The target is a bacterial PqqD family protein.

Target sequence: MKANDNFILRNIGDIYFILPADRTTFLSAEQMLTINETGAYLWNCLQKDRTLEDLASDLQKYYQIDCETAYEDTKNFLATLQKLHAITA

Starting binder sequence: GEEEEEEDEELLKETIKQALAFVVYFLVYVEDDEYDEEDYNKIIEQLYKLAREGFLKELIDIKKDDDIKEIKKILKKVLKKFRKKYFPRIEIFQ

Predicted starting complex, target first:
């Protein structure tokens, strides 16, 4: 899985957004995600082809969190990105 | 009645949510040197939707010739004030 080049990460202050890369005539709320810093970290990891296991390992190493929480939250985040079409299988 | 009031509140919430998405659009995609009358017209249209929240009379007073940097300062204030209620952040590893 890899981040879709049609999406970008931006921040406005301490608020992070995953947004369409190309300027559009409008932006609907359904085309964007508001995420925390951990989500931004995962998005940056997804600039390379990564498995769910790779990303969960990246998070465990970086944030020192338990394996089950890392795996489940990563899985749910990827499902959200897939629904938005922000990742390529 | 209460059911009608609840439905009206939900419709208003969705309208505000979409208008705030356009505020994010303006802040992210409209570059200072690419700002034009079309961008002004689009953001003003969305800001009228926000005016019902009482904060926004000064936003309606935004003029076509106003400095885009001052417009963006106002829009960041609007986003900061309303984001938590209308754009709850996805919290990863809570």
């Amino acid at each position: 899985m890899k981040a879709n080049d049609n999406f970008i990460l931006r921040n406005i202050g301490d608020i992070y957004f995953i947004l369409p890369a190309d300027r559009t005539t409008f932006l609907s709320a359904e085309q964007m995600l508001t995420i925390n810093e951990t989500g931004a970290y995962l998005w940056n990891c997804l600039q390379k082809d990564r498995t769910l296991e790779d990303l969960a390992s990246d998070l465990q190493k970086y944030y020192q969190i338990d394996c089950e929480t890392a795996y489940e939250d990563t899985k749910n985040f990827l499902a959200t990105l897939q629904k938005l079409h922000a990742i390529t299988a | 009645g209460e059911e009608e009031e609840e439905e009206d509140e939900e419709l208003l919430k969705e309208t505000i949510k979409q208008a705030l998405a356009f505020v994010v659009y303006f802040l992210v995609y409209v570059e200072d040197d690419e700002y034009d009358e079309e961008d002004y017209n689009k953001i003003i249209e969305q800001l009228y939707k926000l005016a019902r929240e009482g904060f926004l009379k000064e936003l309606i007073d935004i003029k076509k010739d106003d400095d885009i940097k001052e417009i963006k300062k106002i829009l960041k204030k609007v986003l900061k004030k309303f984001r938590k209620k209308y754009f709850p952040r996805i919290e990863i590893f809570q």

All structures and changes in binding described here were computed, not measured.

The first variant was V24W/V28K/E34S. In the starting binder, the initial reference, Val24 packed against target Phe17, Leu19, Leu27 and Met32, Val28 against target Arg10, Ile12 and Leu19, and Glu34 formed a salt bridge with target Arg23. The variant was predicted to bind far worse, and the model could not place it reliably. A bulky ring and a positive charge may have disrupted a largely nonpolar patch, though no single mutation could be blamed.

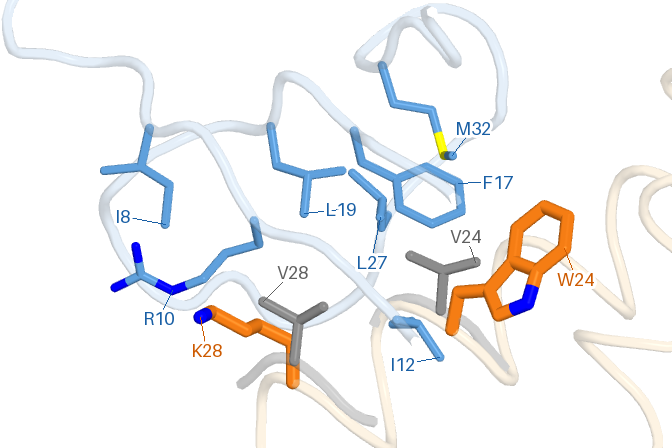
V24W and V28K laid onto the reference pose near target Arg10, Ile12, Phe17 and Leu19, with old side chains gray, new ones orange and target residues blue. These views use one predicted model apiece and draw its polar contacts as dashes; only those that persist from model to model count as bonds in the text.

E34K/L79S/I92P changed three separate sites. Binder Glu34 paired with target Arg23, and Leu79 lay against target Ile12 and Phe17. Binder Ile92 sat among target Thr38, Gly39, Leu42, Asp73 and Phe77, its backbone hydrogen-bonded to Asn36. Computed binding fell sharply, and no dependable pose emerged. Charge reversal, lost hydrophobic packing and proline's lack of a backbone NH were all plausible causes.

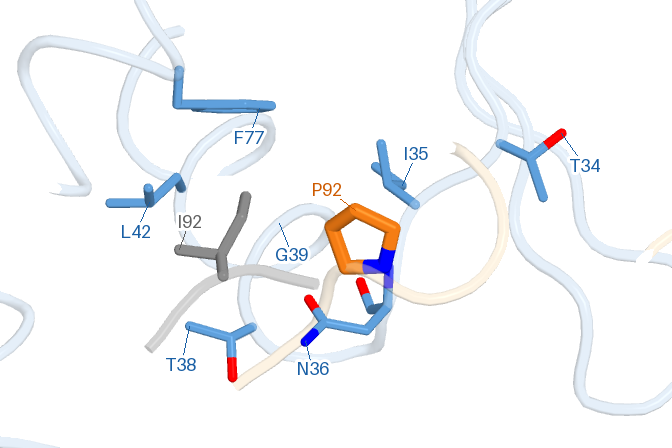
I92P laid onto the reference pose near target Asn36, Thr38, Leu42 and Phe77.

I90Y altered the binder's strand, where Ile90 touched target Leu33 and Thr80 and made backbone hydrogen bonds with Thr34 and Asn36. The modelled interface was about as good as before, so the reference stayed. Tyrosine kept those bonds, packed against target Ile35, Phe77 and Thr80, and hydrogen-bonded to the backbone of Asn76 and Phe77. The backbone pairing may have mattered more than the side chain.

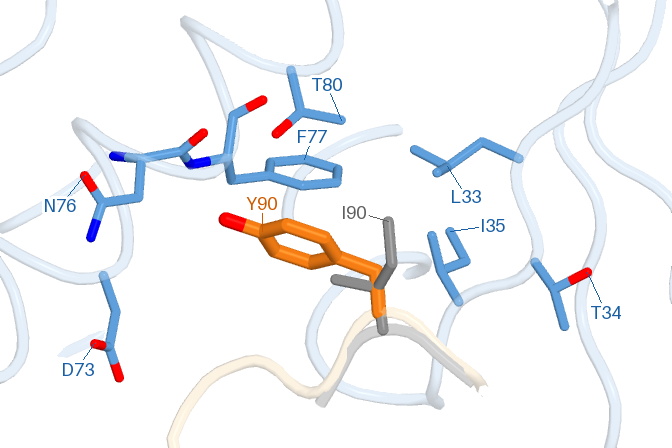
I90Y beside target Leu33, Thr34, Phe77 and Thr80.

In A21V/F22I/L79Y, the original Ala21 touched target Ser28 and Ala29, Phe22 touched target Phe26, and Leu79 touched target Ile12 and Phe17. This variant was expected to be a weaker binder and was dropped. Val21 added contact with target Leu27, but Ile22 had no steady partner and Tyr79 traded target Ile12 for Ile15. Binder Gln18 also lost its hydrogen bonds to target Ala29 and Glu30, so the first helix may have seated differently.

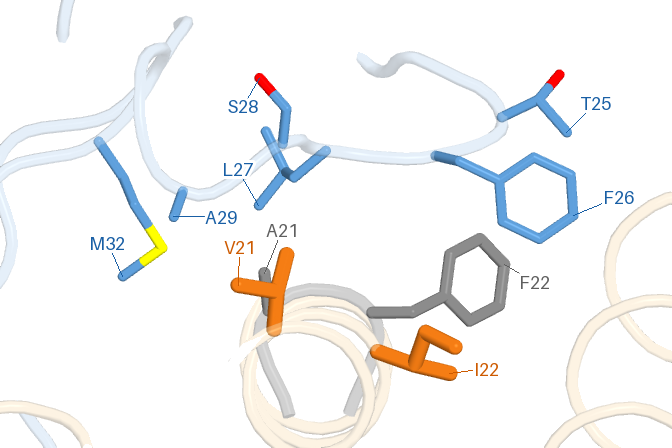
A21V and F22I near target Phe26, Leu27, Ser28 and Ala29.

R83H replaced an arginine in the binder's third helix that rested on target Ile15. Computed binding went up, and the variant became the reference. Histidine touched the same residue, so the contacts did not explain the gain. A compact, mostly uncharged ring might suit that nonpolar neighbor better than a long cation.

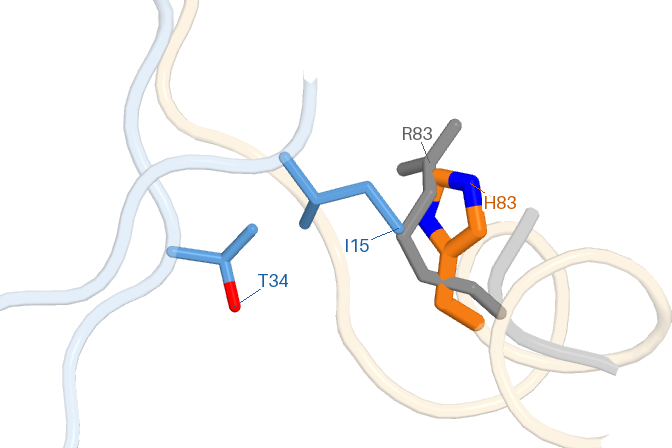
R83H with target Ile15 and Thr34.

F22D/Y25S/E91S came next. Binder Phe22 and Tyr25 both leaned on target Phe26, Tyr25 also met target Leu27, and Glu91 hydrogen-bonded to target Asn36. The modelled interface deteriorated, and the reference was kept. Asp22 still touched target Phe26, Ser25 retained only target Leu27, and Ser91 scarcely reached target Asn36. Removing both aromatic rings around the target's Phe26 may have been costly, though the mutations were not separated here.

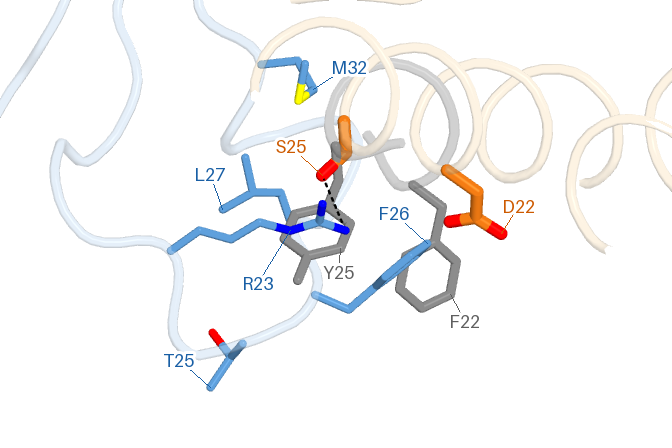
Y25S and F22D near target Arg23, Phe26 and Leu27.

K42R concerned a lysine in the binder's second helix with no lasting target contact. Predicted binding was essentially unchanged, and the mutation was not kept. Arginine found no steady partner either, as might be expected of a conservative swap outside the interface.

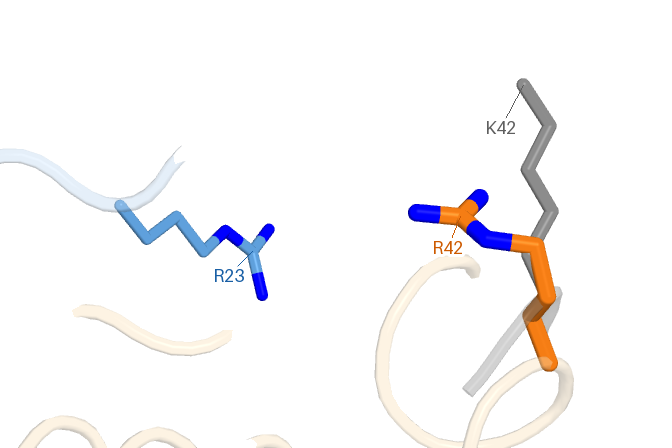
K42R with target Arg23.

E91S was then tried alone, removing the glutamate that hydrogen-bonded to target Asn36. By the model, it was about as likely to bind as the reference, which stayed. Serine only grazed target Asn36, suggesting that the bond contributed little and that the earlier F22D/Y25S/E91S loss came mainly from the helix mutations.

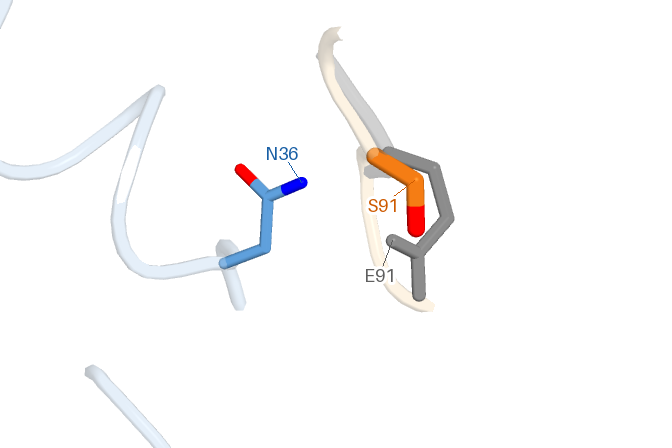
E91S beside target Asn36.

V24S put a small polar residue where the binder's valine met target Phe17, Leu19, Leu27 and Met32. The variant was predicted to bind worse and was set aside. Serine kept only target Phe17, and a new salt bridge between binder Asp32 and target Arg10 did not compensate. Together with the tryptophan-containing variant, this suggested a site suited to a modestly sized hydrophobic side chain.

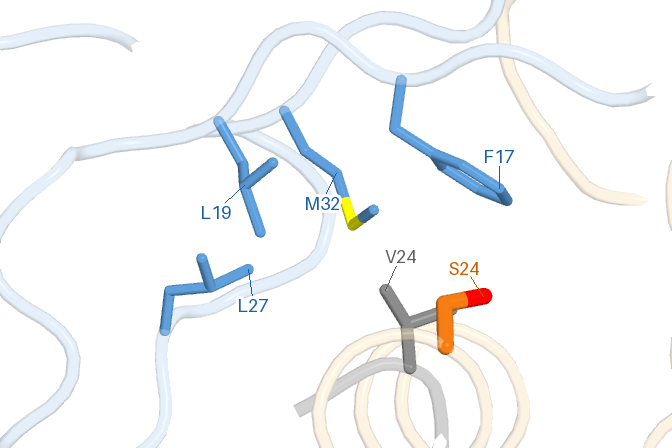
V24S facing target Phe17, Leu19, Leu27 and Met32.

A21M lengthened the binder residue lying against target Ser28 and Ala29. Computed binding held roughly level, leaving the reference in place. Methionine reached target Phe26, Glu30 and Met32 instead, while binder Lys17 and Gln18 lost contact with target Ala29. Gains and losses may have cancelled.

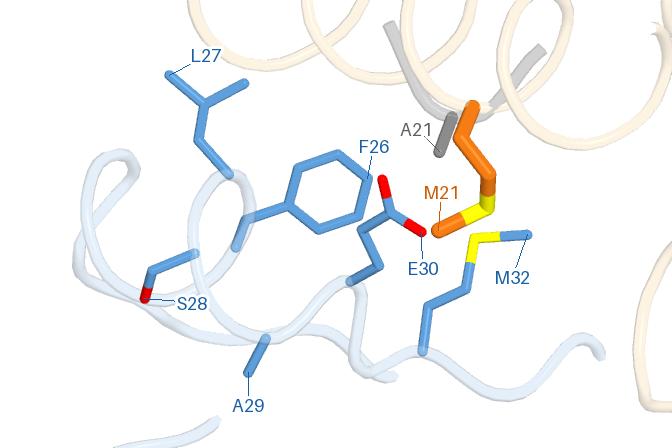
A21M among target Phe26, Ser28, Ala29, Glu30 and Met32.

F93L changed a residue near the binder's C-terminus that packed against target Thr38, Tyr63 and Ile65 and made a backbone hydrogen bond to Asp73. The variant was expected to bind about equally well and was not adopted. Leucine preserved all of these contacts and added target Leu59, so the site seemed to accept aliphatic as well as aromatic bulk.

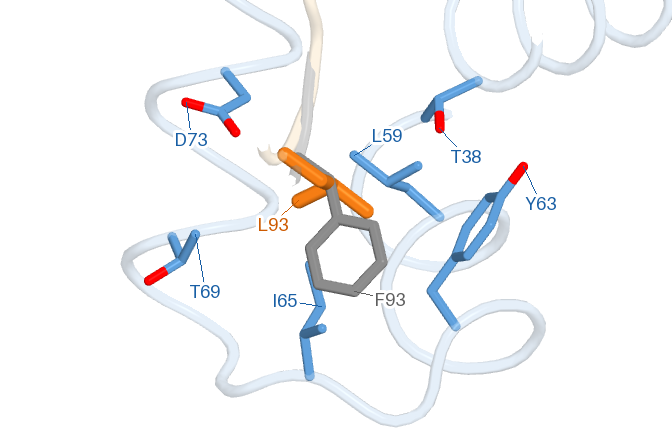
F93L near target Thr38, Leu59, Tyr63 and Ile65.

L79D introduced a charge in the third helix, where binder Leu79 nestled against target Ile12, Ile15 and Phe17. The modelled interface deteriorated severely, and leucine was retained. Aspartate made only marginal contact with target Ile12 and Phe17. It probably both lost hydrophobic packing and placed a carboxylate where nothing could offset the cost of shedding water.

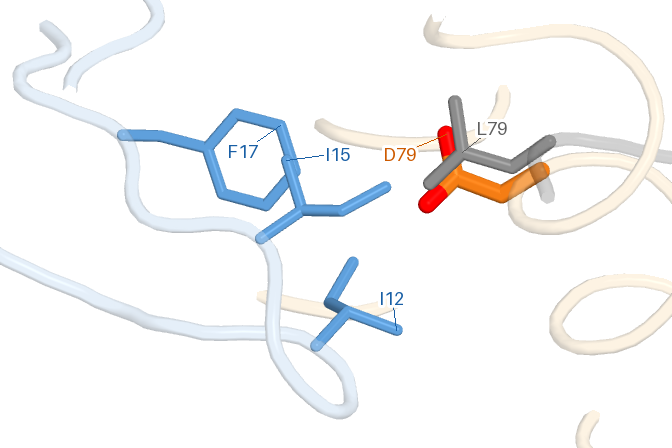
L79D facing target Ile12, Ile15 and Phe17.

F22Y/Y25W/Y29F exchanged three aromatics in the first helix. Binder Phe22 touched target Phe26, Tyr25 touched target Phe26 and Leu27, and Tyr29 hydrogen-bonded to the target's Pro20 backbone and to Arg23. Predicted binding hardly moved, so the reference stood. Tyr22 stayed on target Phe26, Trp25 shifted to target Arg23, and Phe29 packed against target Ala21 and Arg23 without the hydrogen bonds. This edge of the interface appeared tolerant of different rings.

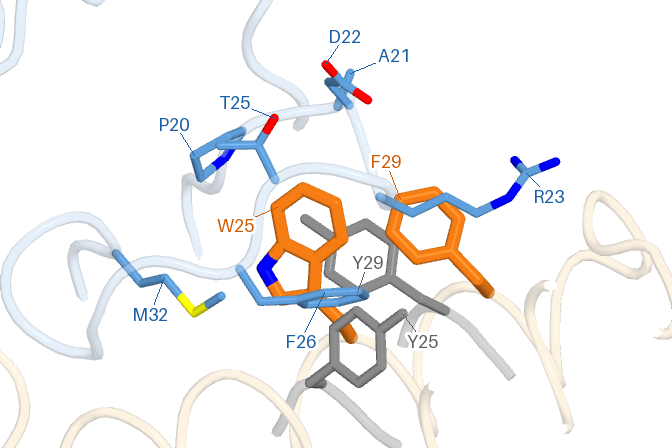
Y25W and Y29F near target Pro20, Ala21, Arg23 and Phe26.

I90A trimmed the strand residue that contacted target Leu33 and Thr80 and paired with the backbone of Thr34 and Asn36. The model found it neither more nor less likely to bind, and it was not carried forward. Alanine touched target Leu33 and Phe77 and kept the Thr34 pairing. With tyrosine also tolerated, side-chain size seemed unimportant here.

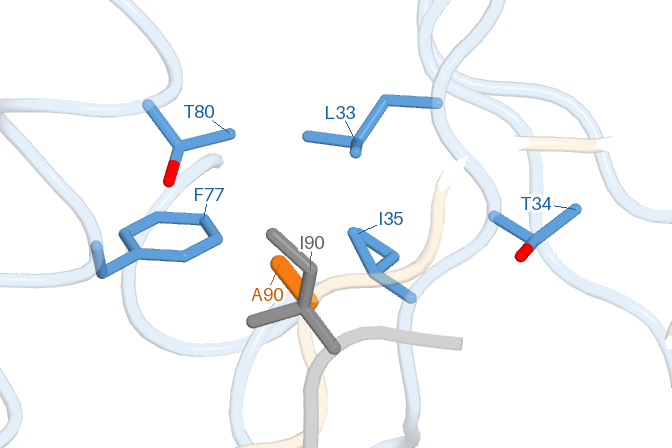
I90A beside target Leu33, Thr34, Phe77 and Thr80.

L20M/V23I/I92L combined two helix positions lacking steady target contact with binder Ile92, which packed among target Thr38, Gly39, Leu42, Asp73 and Phe77. The modelled interface improved, making this the new reference. Leu92 kept the same neighbors and the backbone bond to target Asn36, Met20 brushed target Ala29, and Ile23 remained out of contact. Binder Lys17 gained a salt bridge to target Glu30 and a backbone bond to Ala29, but these had also appeared with I90A without benefit. A subtly better fit was possible, though the contacts left the cause unclear.

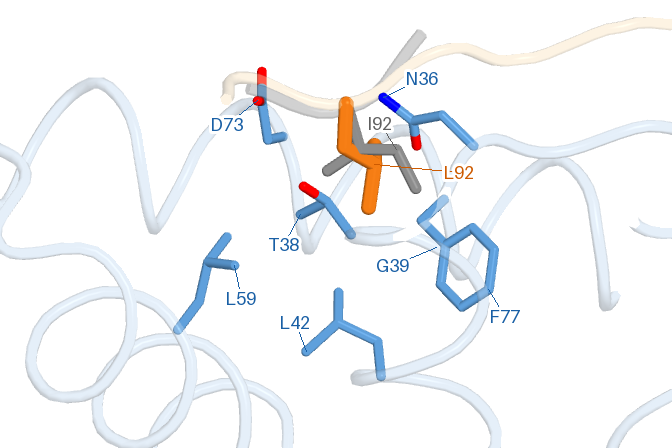
I92L among target Thr38, Gly39, Leu42, Asp73 and Phe77.

K17L replaced that binder lysine, which lay against target Ala29 and Glu30 and made both of those polar interactions. Computed binding went down, and lysine stayed. Leucine made only a glancing contact with target Ala29. It could not pair with the target's Glu30 carboxylate, and the backbone bond vanished too, which probably accounted for the decline.

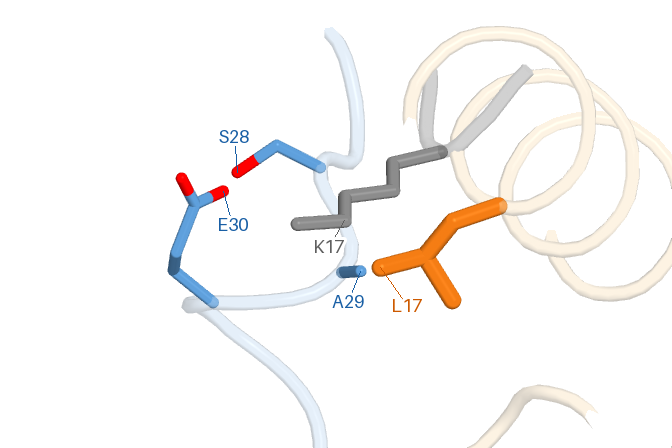
K17L near target Ser28, Ala29 and Glu30.

Y25D/P88N/R89S involved both the first helix and the strand. In the reference, Tyr25 spread over target Leu19, Pro20, Arg23, Leu27 and Met32. Binder Pro88 touched target Glu30 and Met32 and hydrogen-bonded through its backbone to Thr34, while Arg89 skimmed target Leu33 and Thr34. The variant was predicted to bind better and took over as the reference. Asp25 formed a salt bridge with target Arg23. Asn88 kept the Thr34 bonds and added others to the backbone of target Glu30 and Met32, and Ser89 hydrogen-bonded to target Thr34. These well-matched polar contacts may have outweighed the lost ring, though their individual shares were unknown.

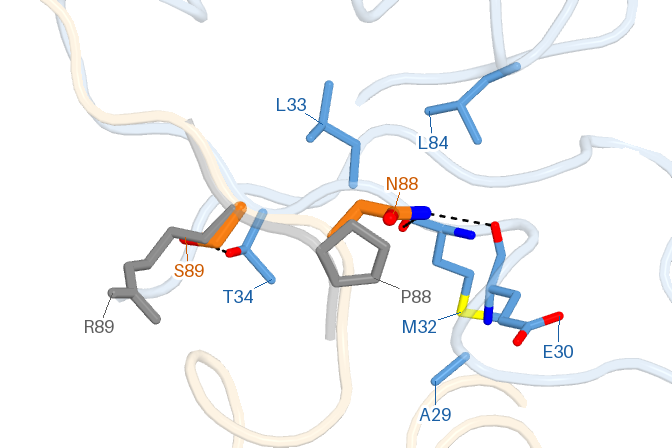
P88N and R89S along target Glu30, Met32, Leu33 and Thr34.

In L27F/K42R/L79A, the original Leu27 touched target Ile12, Lys42 had no steady contact, and Leu79 by then lay only loosely against target Ile12, Ile15 and Phe17. This was expected to be a much weaker binder and was discarded. Phe27 and Ala79 both touched target Ile12, Arg42 remained unengaged, and binder Lys17 lost its backbone bond to target Ala29. Since K42R alone had been neutral, crowding by Phe27 or a gap left by Ala79 was the likelier cause.

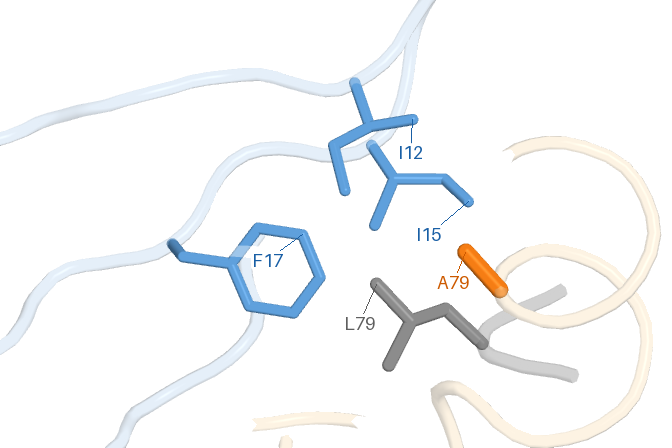
L79A facing target Ile12, Ile15 and Phe17.

The best design was therefore the Y25D/P88N/R89S variant, which also carried R83H and L20M/V23I/I92L. It was predicted to bind far better than the starting binder, with a confidently modelled interface.

Final sequence: GEEEEEEDEELLKETIKQAMAFIVDFLVYVEDDEYDEEDYNKIIEQLYKLAREGFLKELIDIKKDDDIKEIKKILKKVLKKFHKKYFNSIELFQ

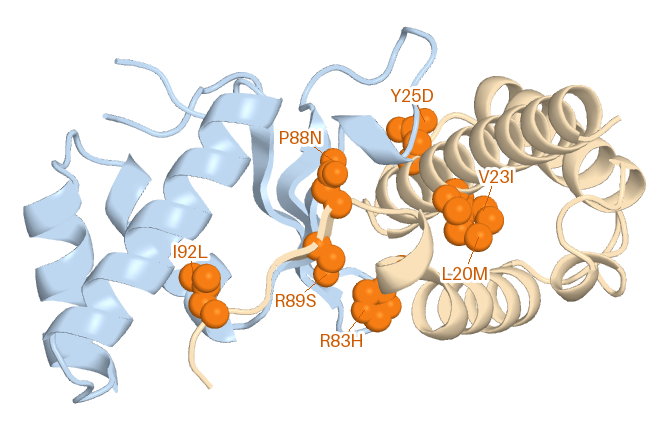
The final complex, with the target pale blue, the binder pale orange and side chains that differ from the start as orange spheres.

Overall, the predictions favored hydrophobic cover for the target's Ile12, Ile15, Phe17 and Met32, with valine at binder position 24, leucine at 79 and histidine over arginine at 83. They also favored a strand paired with target Thr34, followed by Leu92 against target Leu42 and Phe77 and a large nonpolar residue at 93 against target Tyr63 and Ile65. Around these, the preferred polar groups had specific partners: Lys17 for target Glu30 and, as a set, Asp25 for target Arg23 with Asn88 and Ser89 bonding to the target's Glu30 to Thr34 stretch. Binder positions 42, 90 and 91 tolerated the substitutions tried.

The model argued against serine at binder position 24, leucine at 17 and especially aspartate at 79, where every variant that replaced leucine fared worse. Tryptophan at 24, lysine at 28 and proline at 92 also looked risky, although they were tested only in combinations.